# Designing a minibinder for a Hyphomicrobiales response regulator receiver domain-containing protein

Target sequence: MVGGARGCKVLVVDDESLVVMLIEDMLGELGHEMTASAAHLDRALELARNHEFDLAILEINLAGKSIHPVARALKDRNIAFVFASGYDSSDILSEFEDTPIVGKPFEIERLAEAISRALSMNGRAI

Starting binder: MSPRERLEARLMQFEWLLAQAARRAGKMLSPEEVADRLERDLRARLPQYGDDIDAFMRRVRAQ

Predicted complex (target, then binder):
């Protein structure tokens, strides 16, 4: 169990390793910890189904594949998530229309805001 | 998204990541190493745009 009053254990899914490194650095500044990451849909889905964490940050277009199966797996587990919207983003299914989105390029403040919204929707406070 | 639009999107992400590396010295790879990695990846993914990539890299490195 993660100490929900302060830091979250975070899954980051993005096919660009330098984006993952940047997000990890930002998460650390916010008092969170990236405990898992995935660059490919199969690994992301495995982690979304089986791994223990409090929050996920999901690139919408993962190497040309839709992130929606991962988002659904997280929703079924009641795990909070945000979408990271890249320059080449595709449409988000209506079932996720309320999910917070952070648009690339983003600064740490926009990431923090999106995380706070996602956790609030799941009944968590940071 | 067209191949040209994919190039442009990746170049915008490149500039974002390079700027972040510069701001976060000591926390991320050096700006030079980030630029080298992103250039290699860009050429691998979009080899048909080698001339565009050359022009972009000259601009980025001439700053």
């Amino acid at each position: 169990m993660v100490g929900g009053a302060r830091g979250c254990k975070v899954l980051v899914v993005d096919d660009e390793s330098l984006v993952v490194m940047l997000i990890e650095d930002m998460l650390g500044e916010l008092g969170h910890e990236m405990t898992a990451s995935a660059a490919h849909l199969d690994r992301a889905l495995e982690l979304a189904r089986n791994h223990e964490f409090d929050l996920a940050i999901l690139e919408i277009n993962l190497a040309g594949k839709s992130i929606h199966p991962v988002a659904r797996a997280l929703k079924d587990r009641n795990i909070a998530f945000v979408f990271a919207s890249g320059y080449d983003s595709s449409d988000i299914l209506s079932e996720f229309e309320d999910t917070p989105i952070v648009g690339k390029p983003f600064e740490i403040e926009r990431l923090a805001e999106a995380i706070s919204r996602a956790l609030s929707m799941n009944g968590r406070a940071i | 998204m067209s191949p040209r639009e994919r190039l442009e999107a990746r170049l915008m992400q490149f500039e974002w990541l390079l700027a972040q590396a510069a701001r976060r010295a000591g926390k991320m790879l050096s700006p030079e190493e980030v630029a080298d990695r992103l250039e290699r990846d860009l050429r691998a993914r979009l080899p048909q745009y080698g001339d565009d990539i050359d022009a972009f890299m000259r601009r980025v490195r001439a700053q």

All structures and binding outcomes here are computed predictions, not measurements.

## The face of the target's S17–E29 helix

What happens when the binder's helices take R24->K, R37->K and D41->L? Predicted affinity is much lower. In the parent sequence, R24 forms salt bridges with target D25 and E29, R37 hydrogen-bonds to target S17, and D41 lies near target E16. Lysine keeps arginine's charge but not its reach, though without a reliable bound model no single change can be blamed.

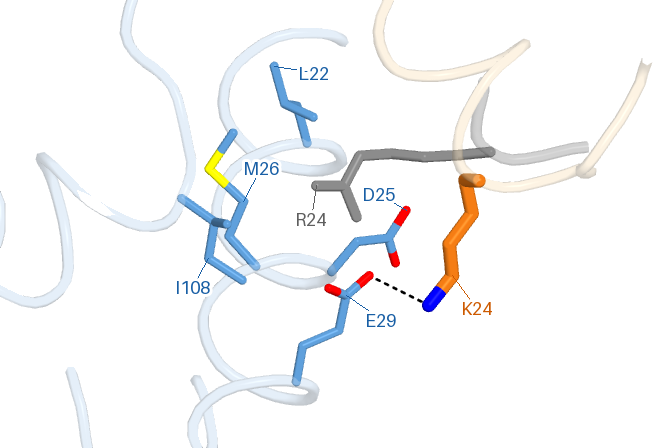
R24->K is shown near target D25 and E29, with the old side chain gray, the new one orange and target residues blue. Each close-up shows one of several predicted models, with close polar atoms joined by dashes; a bond that most other predictions lack is treated as absent in the text.

How do the helix changes R6->N, L17->I and R37->L fare? They are expected to hurt badly. Originally, R6 grazes target D88, L17 rests against target L18 and V19, and R37 meets target S17 and L18. Leucine cannot supply R37's hydrogen bond, but the new complex is too uncertain to establish a cause.

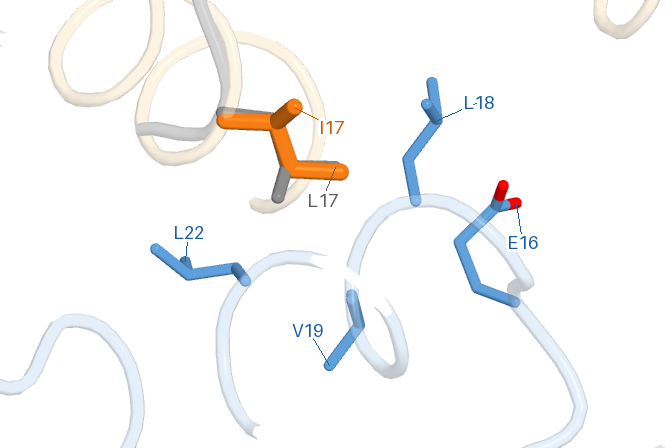
L17->I is shown beside target L18 and V19.

What does M28->V do in the loop between the binder's helices? It is predicted to weaken binding greatly. Methionine lies against target L22, which the shorter, branched valine may struggle to reach. No dependable pose is available to confirm this.

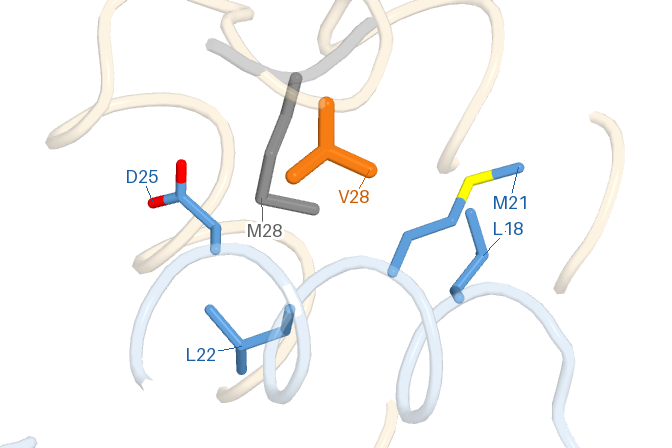
M28->V is shown near target M21 and L22.

What about L29->F in the loop, with V34->A and D41->E in the second helix? This design is predicted to be strongly deleterious. The parent sequence sets L29 against target M21 and V34 against target L18, with D41 near target E16. Alanine may cover less of this hydrophobic patch, but the design cannot be placed reliably and the effects are inseparable.

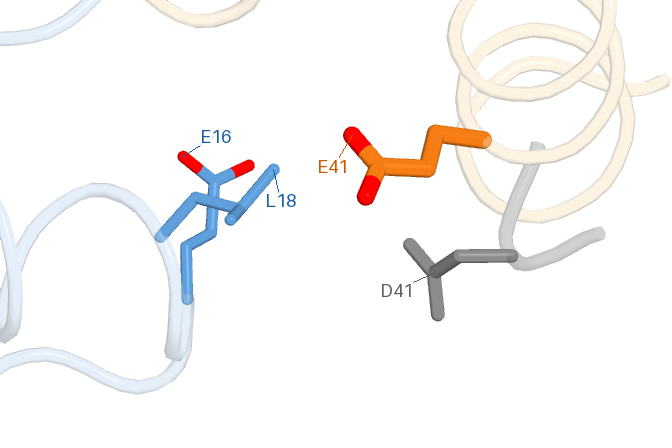
D41->E is shown with target E16 and L18.

## The binder's first helix and flanking loops

How does the binder respond to Q13->E and L17->I in the first helix, plus M28->W? The combination is predicted to strengthen binding and becomes the parent sequence. Position 13 trades contact with target Y87 for contact with V19 and a salt bridge to K104, despite approaching the target's acidic D14 and E16. I17 keeps leucine's partners, while W28 spreads beyond target L22 to M21 and D25. The charge pair and the broad ring are both plausible contributors.

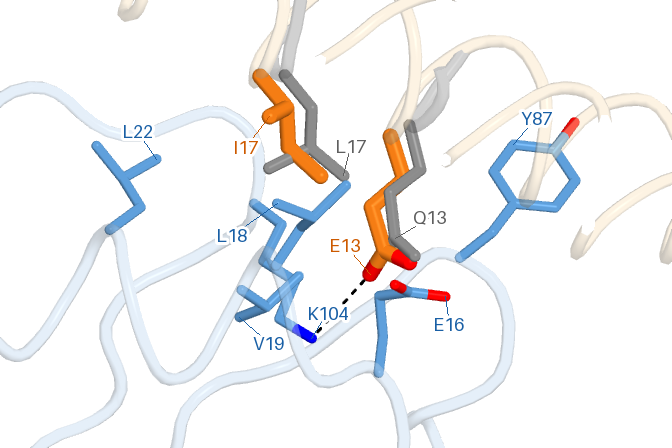
Q13->E and L17->I are shown among target L18, V19, Y87 and K104.

What follows from W28->R in the loop? Predicted affinity is far lower. Arginine forms salt bridges with target E24 and D25 and stays against M21, but leaves L22. The binder's R10 also loses a salt bridge to target D15. Added charge pairs apparently cannot replace hydrophobic coverage here.

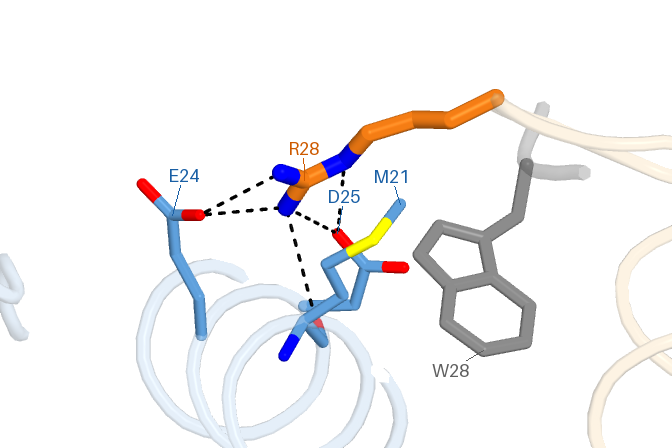
W28->R is shown near target M21, E24 and D25, with the old binder laid onto the new pose.

Does M1->L, at the binder's N-terminus, matter? It is predicted to be neutral, and M1 stays. Both side chains lean on target D88, suggesting that either hydrophobic shape serves.

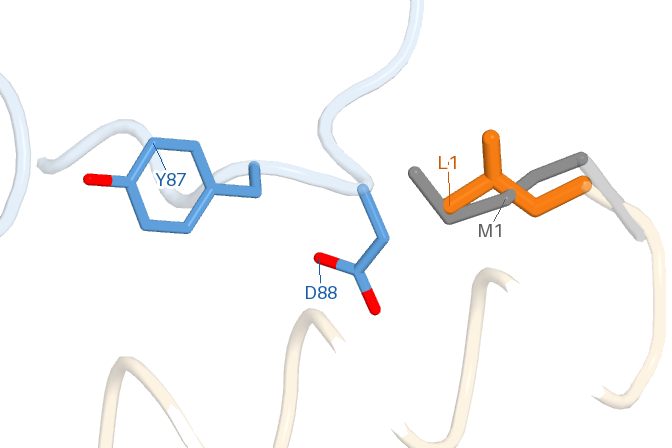
M1->L is shown beside target Y87 and D88.

What comes of the helix changes E13->L, Q20->N and L38->K? Together they are expected to hurt severely. L13 still touches target K104 but cannot pair with its charge. The shorter N20 loses the hydrogen bond to target E107, and K38 only brushes target L18, where leucine sits snugly. Any of these losses could contribute.

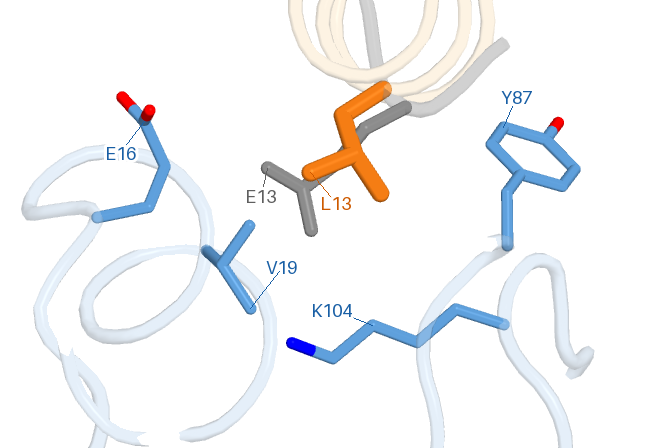
E13->L is shown near target V19 and K104.

How do M1->F, E13->Q and L29->W compare with the parent sequence? They are predicted to weaken binding. The larger rings find no new partners, with F1 remaining on target D88 and W29 on target M21. Q13 regains target Y87 but reduces the salt bridge with target K104 to a hydrogen bond, one possible cost.

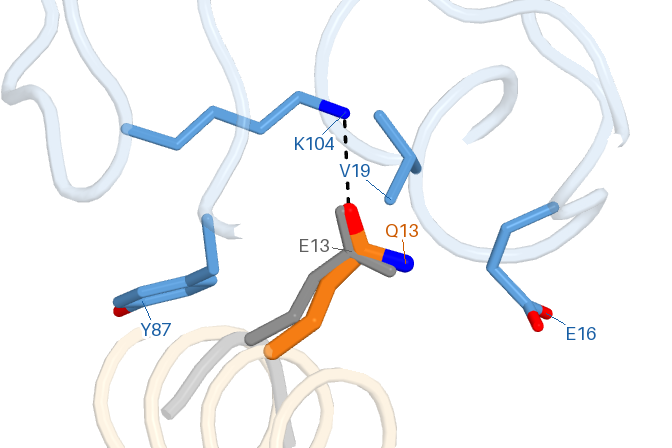
E13->Q is shown with target V19, Y87 and K104.

What if the loop takes a different aromatic ring, W28->F? Predicted affinity is lower. Phenylalanine holds target M21 and L22 but misses D25, and the binder's R10 and R45 lose their salt bridges to target D15. Tryptophan's larger ring seems to span this surface better.

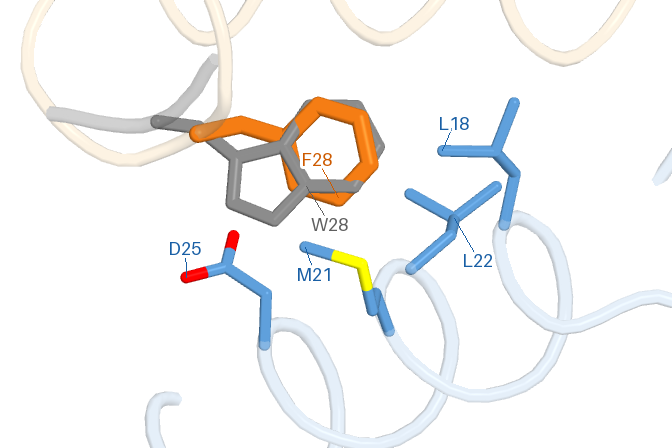
W28->F is shown against target M21, L22 and D25.

What is the effect of E13->D in the first helix? It is predicted to be deleterious. Aspartate keeps the charge but loses target V19 and scarcely reaches target K104. It is one carbon shorter, probably too short for the salt bridge.

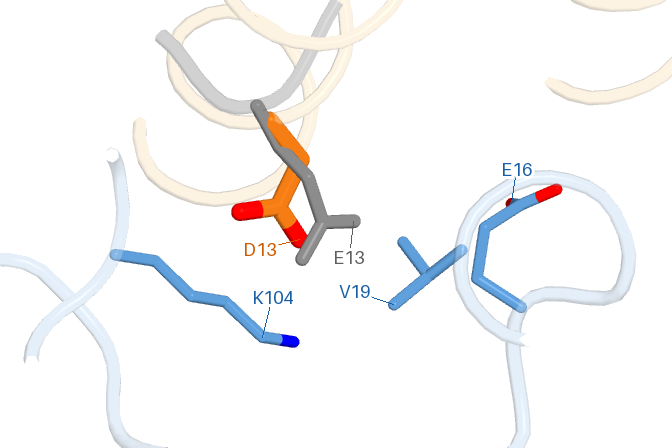
E13->D is shown near target E16, V19 and K104.

Where do E5->Y, W28->I and R45->N, spread over both helices and the loop, lead? They are predicted to weaken binding sharply. Y5 gains contact with target D88, and I28 keeps tryptophan's partners with a smaller side chain. N45 gives up arginine's salt bridge and backbone hydrogen bond to target D15, and the binder's R10 releases that residue too. These losses may outweigh the gains.

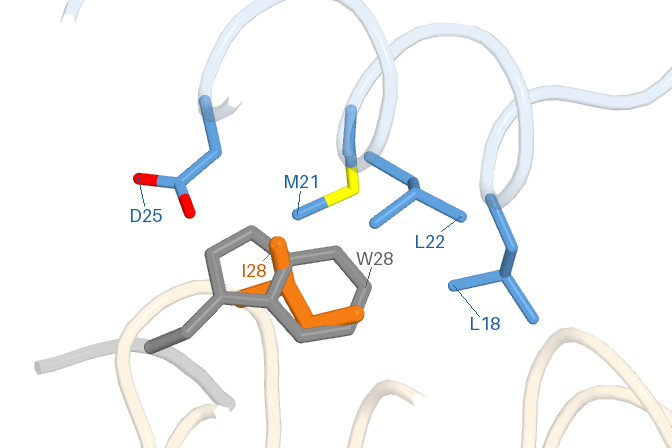
W28->I is shown beside target M21, L22 and D25.

## Around the target's D15, E16 and L18

What results from E13->D, I17->H and L38->Q across the two helices? Predicted affinity is much lower. In the parent sequence, E13 pairs with target K104, while I17 and L38 both cover target L18. Polar replacements probably suit that leucine poorly, but no trustworthy bound structure emerges to separate the changes.

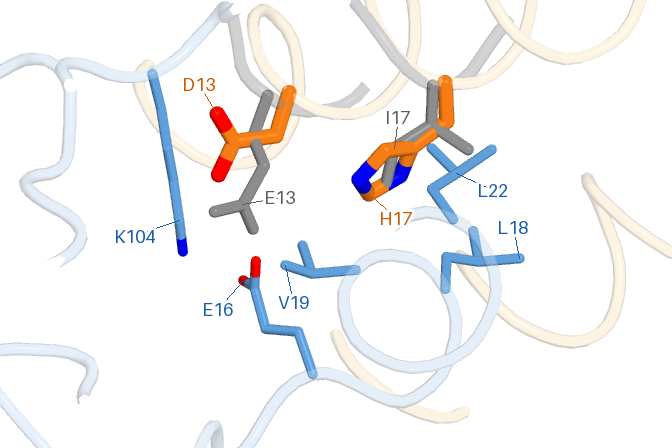
I17->H and E13->D are shown with target L18, V19 and K104.

How does D41->Y play out in the second helix? It is expected to hurt greatly. It removes a negative charge near target E16, yet tyrosine hardly engages that residue, and the binder's R45 loses its salt bridge to target D15. Aspartate may help position R45, one helical turn away.

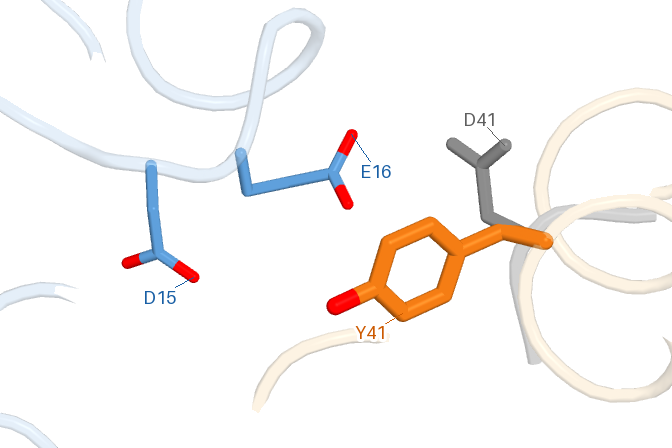
D41->Y is shown beside target D15 and E16.

And L38->Y, in the same helix? It is expected to help greatly, and this design becomes the parent sequence. Tyrosine keeps leucine's contact with target L18 and extends to target E16. A ring tipped with a hydroxyl plausibly suits this border between hydrophobic and charged surface. Elsewhere, the binder's D41 settles against target E16, and its M12 shifts from target Y87 to P105.

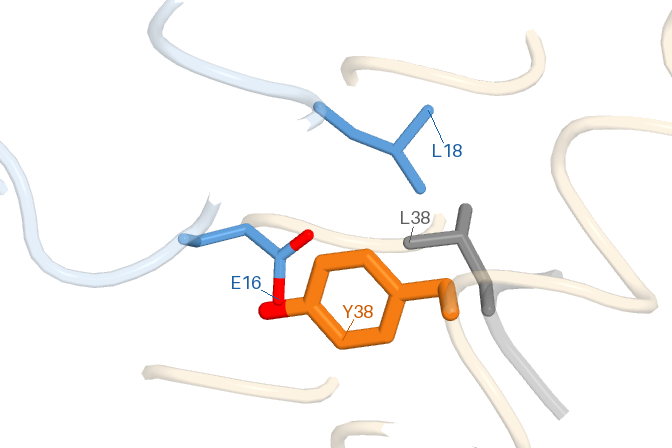
L38->Y is shown with target E16 and L18.

What do the helix changes I17->V, R23->N and Y38->H do together? They are predicted to be highly deleterious. The smaller V17 nearly loses target L18 and V19, and N23 drops the salt bridge to target E107. H38 keeps tyrosine's partners, although it may still share the blame.

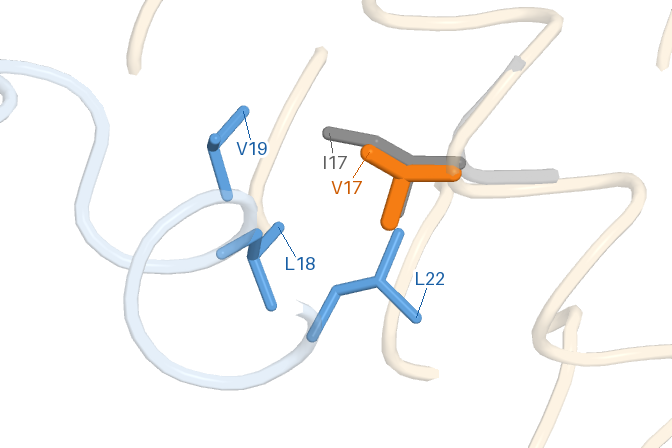
I17->V is shown near target L18, V19 and L22.

## The target's acidic rim

What happens with R24->A in the first helix? Predicted affinity is far lower. Arginine pairs with target D25 and E29, whereas alanine makes no lasting contact. This acidic patch appears to need a long, positive side chain.

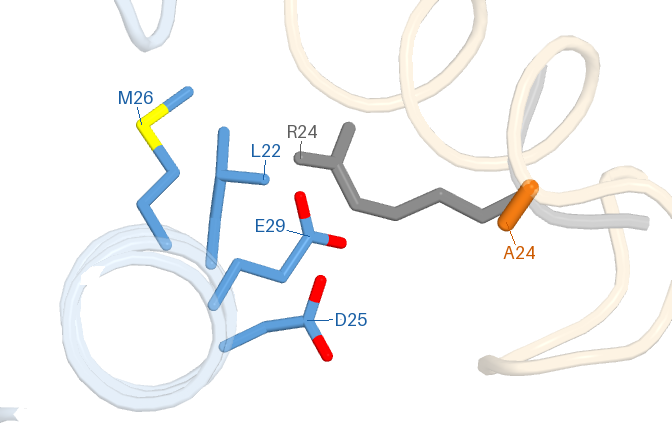
R24->A is shown opposite target D25 and E29.

How does R45->K fare in the second helix? It is predicted to weaken binding. Lysine preserves the salt bridges to target D15 and E16 and the hydrogen bond to the D15 backbone, so the contacts do not explain the difference.

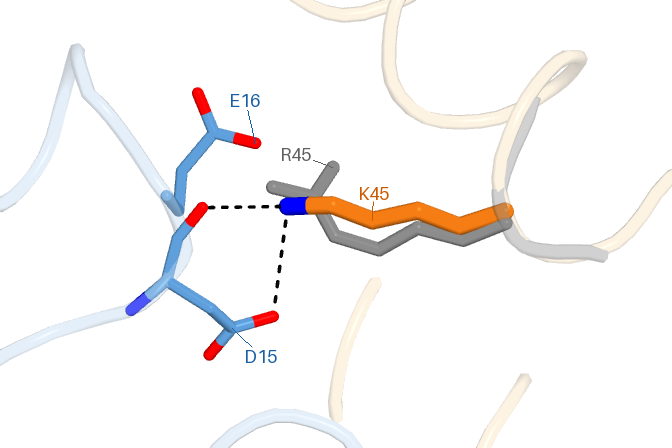
R45->K is shown beside target D15 and E16.

What about R10->H and M12->L in the first helix, with L29->N in the loop? This design is expected to hurt substantially. H10 loses the salt bridge to target D15, L12 touches target Y87 instead of G86, K104 and P105, and polar N29 largely withdraws from target M21. Each loss could play a part.

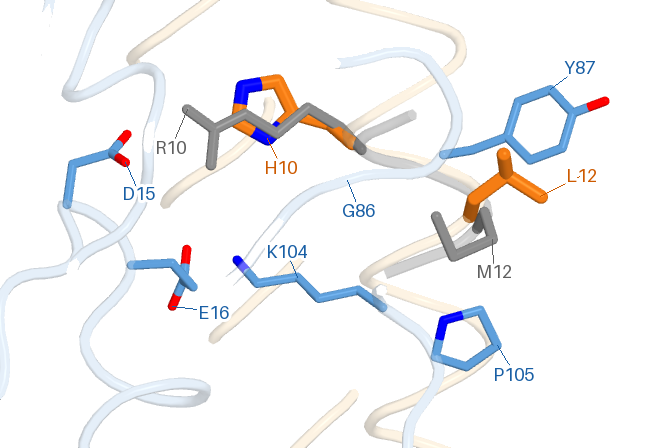
M12->L and R10->H are shown among target D15, G86, Y87, K104 and P105.

## The whole interface

The best design carries Q13->E, L17->I, M28->W and L38->Y. Its interface is modelled with confidence, and its predicted affinity is much higher than that of the starting binder.

Final binder: MSPRERLEARLMEFEWILAQAARRAGKWLSPEEVADRYERDLRARLPQYGDDIDAFMRRVRAQ

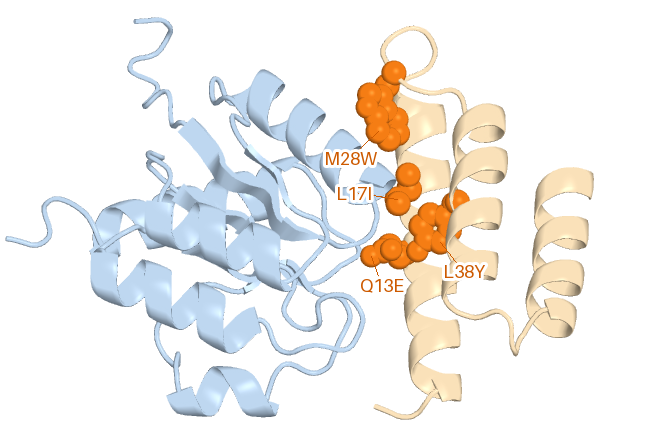
The final complex shows the target in pale blue and the binder in pale orange, with side chains that differ from the start as orange spheres.

The predictions favor broad hydrophobic coverage of target L18, V19, M21 and L22, supplied by the binder's W16, I17, W28, L29, V34 and Y38. Single changes support tryptophan at 28 and tyrosine at 38 most directly. W16 also spans target K104 to F106, but no design tests it.

Around that core, the predictions favor long, complementary charges on the binder: glutamate at 13 for target K104, arginine at 24 for target D25 and E29, and arginine at 45 for target D15 and E16. The binder's R10, Q20 and R23 add polar links, though these are tested only in combination. The predictions disfavor shortening the charged side chains, putting a smaller or charged residue at 28, and replacing D41 with a bulky ring, even though D41 sits near a like charge.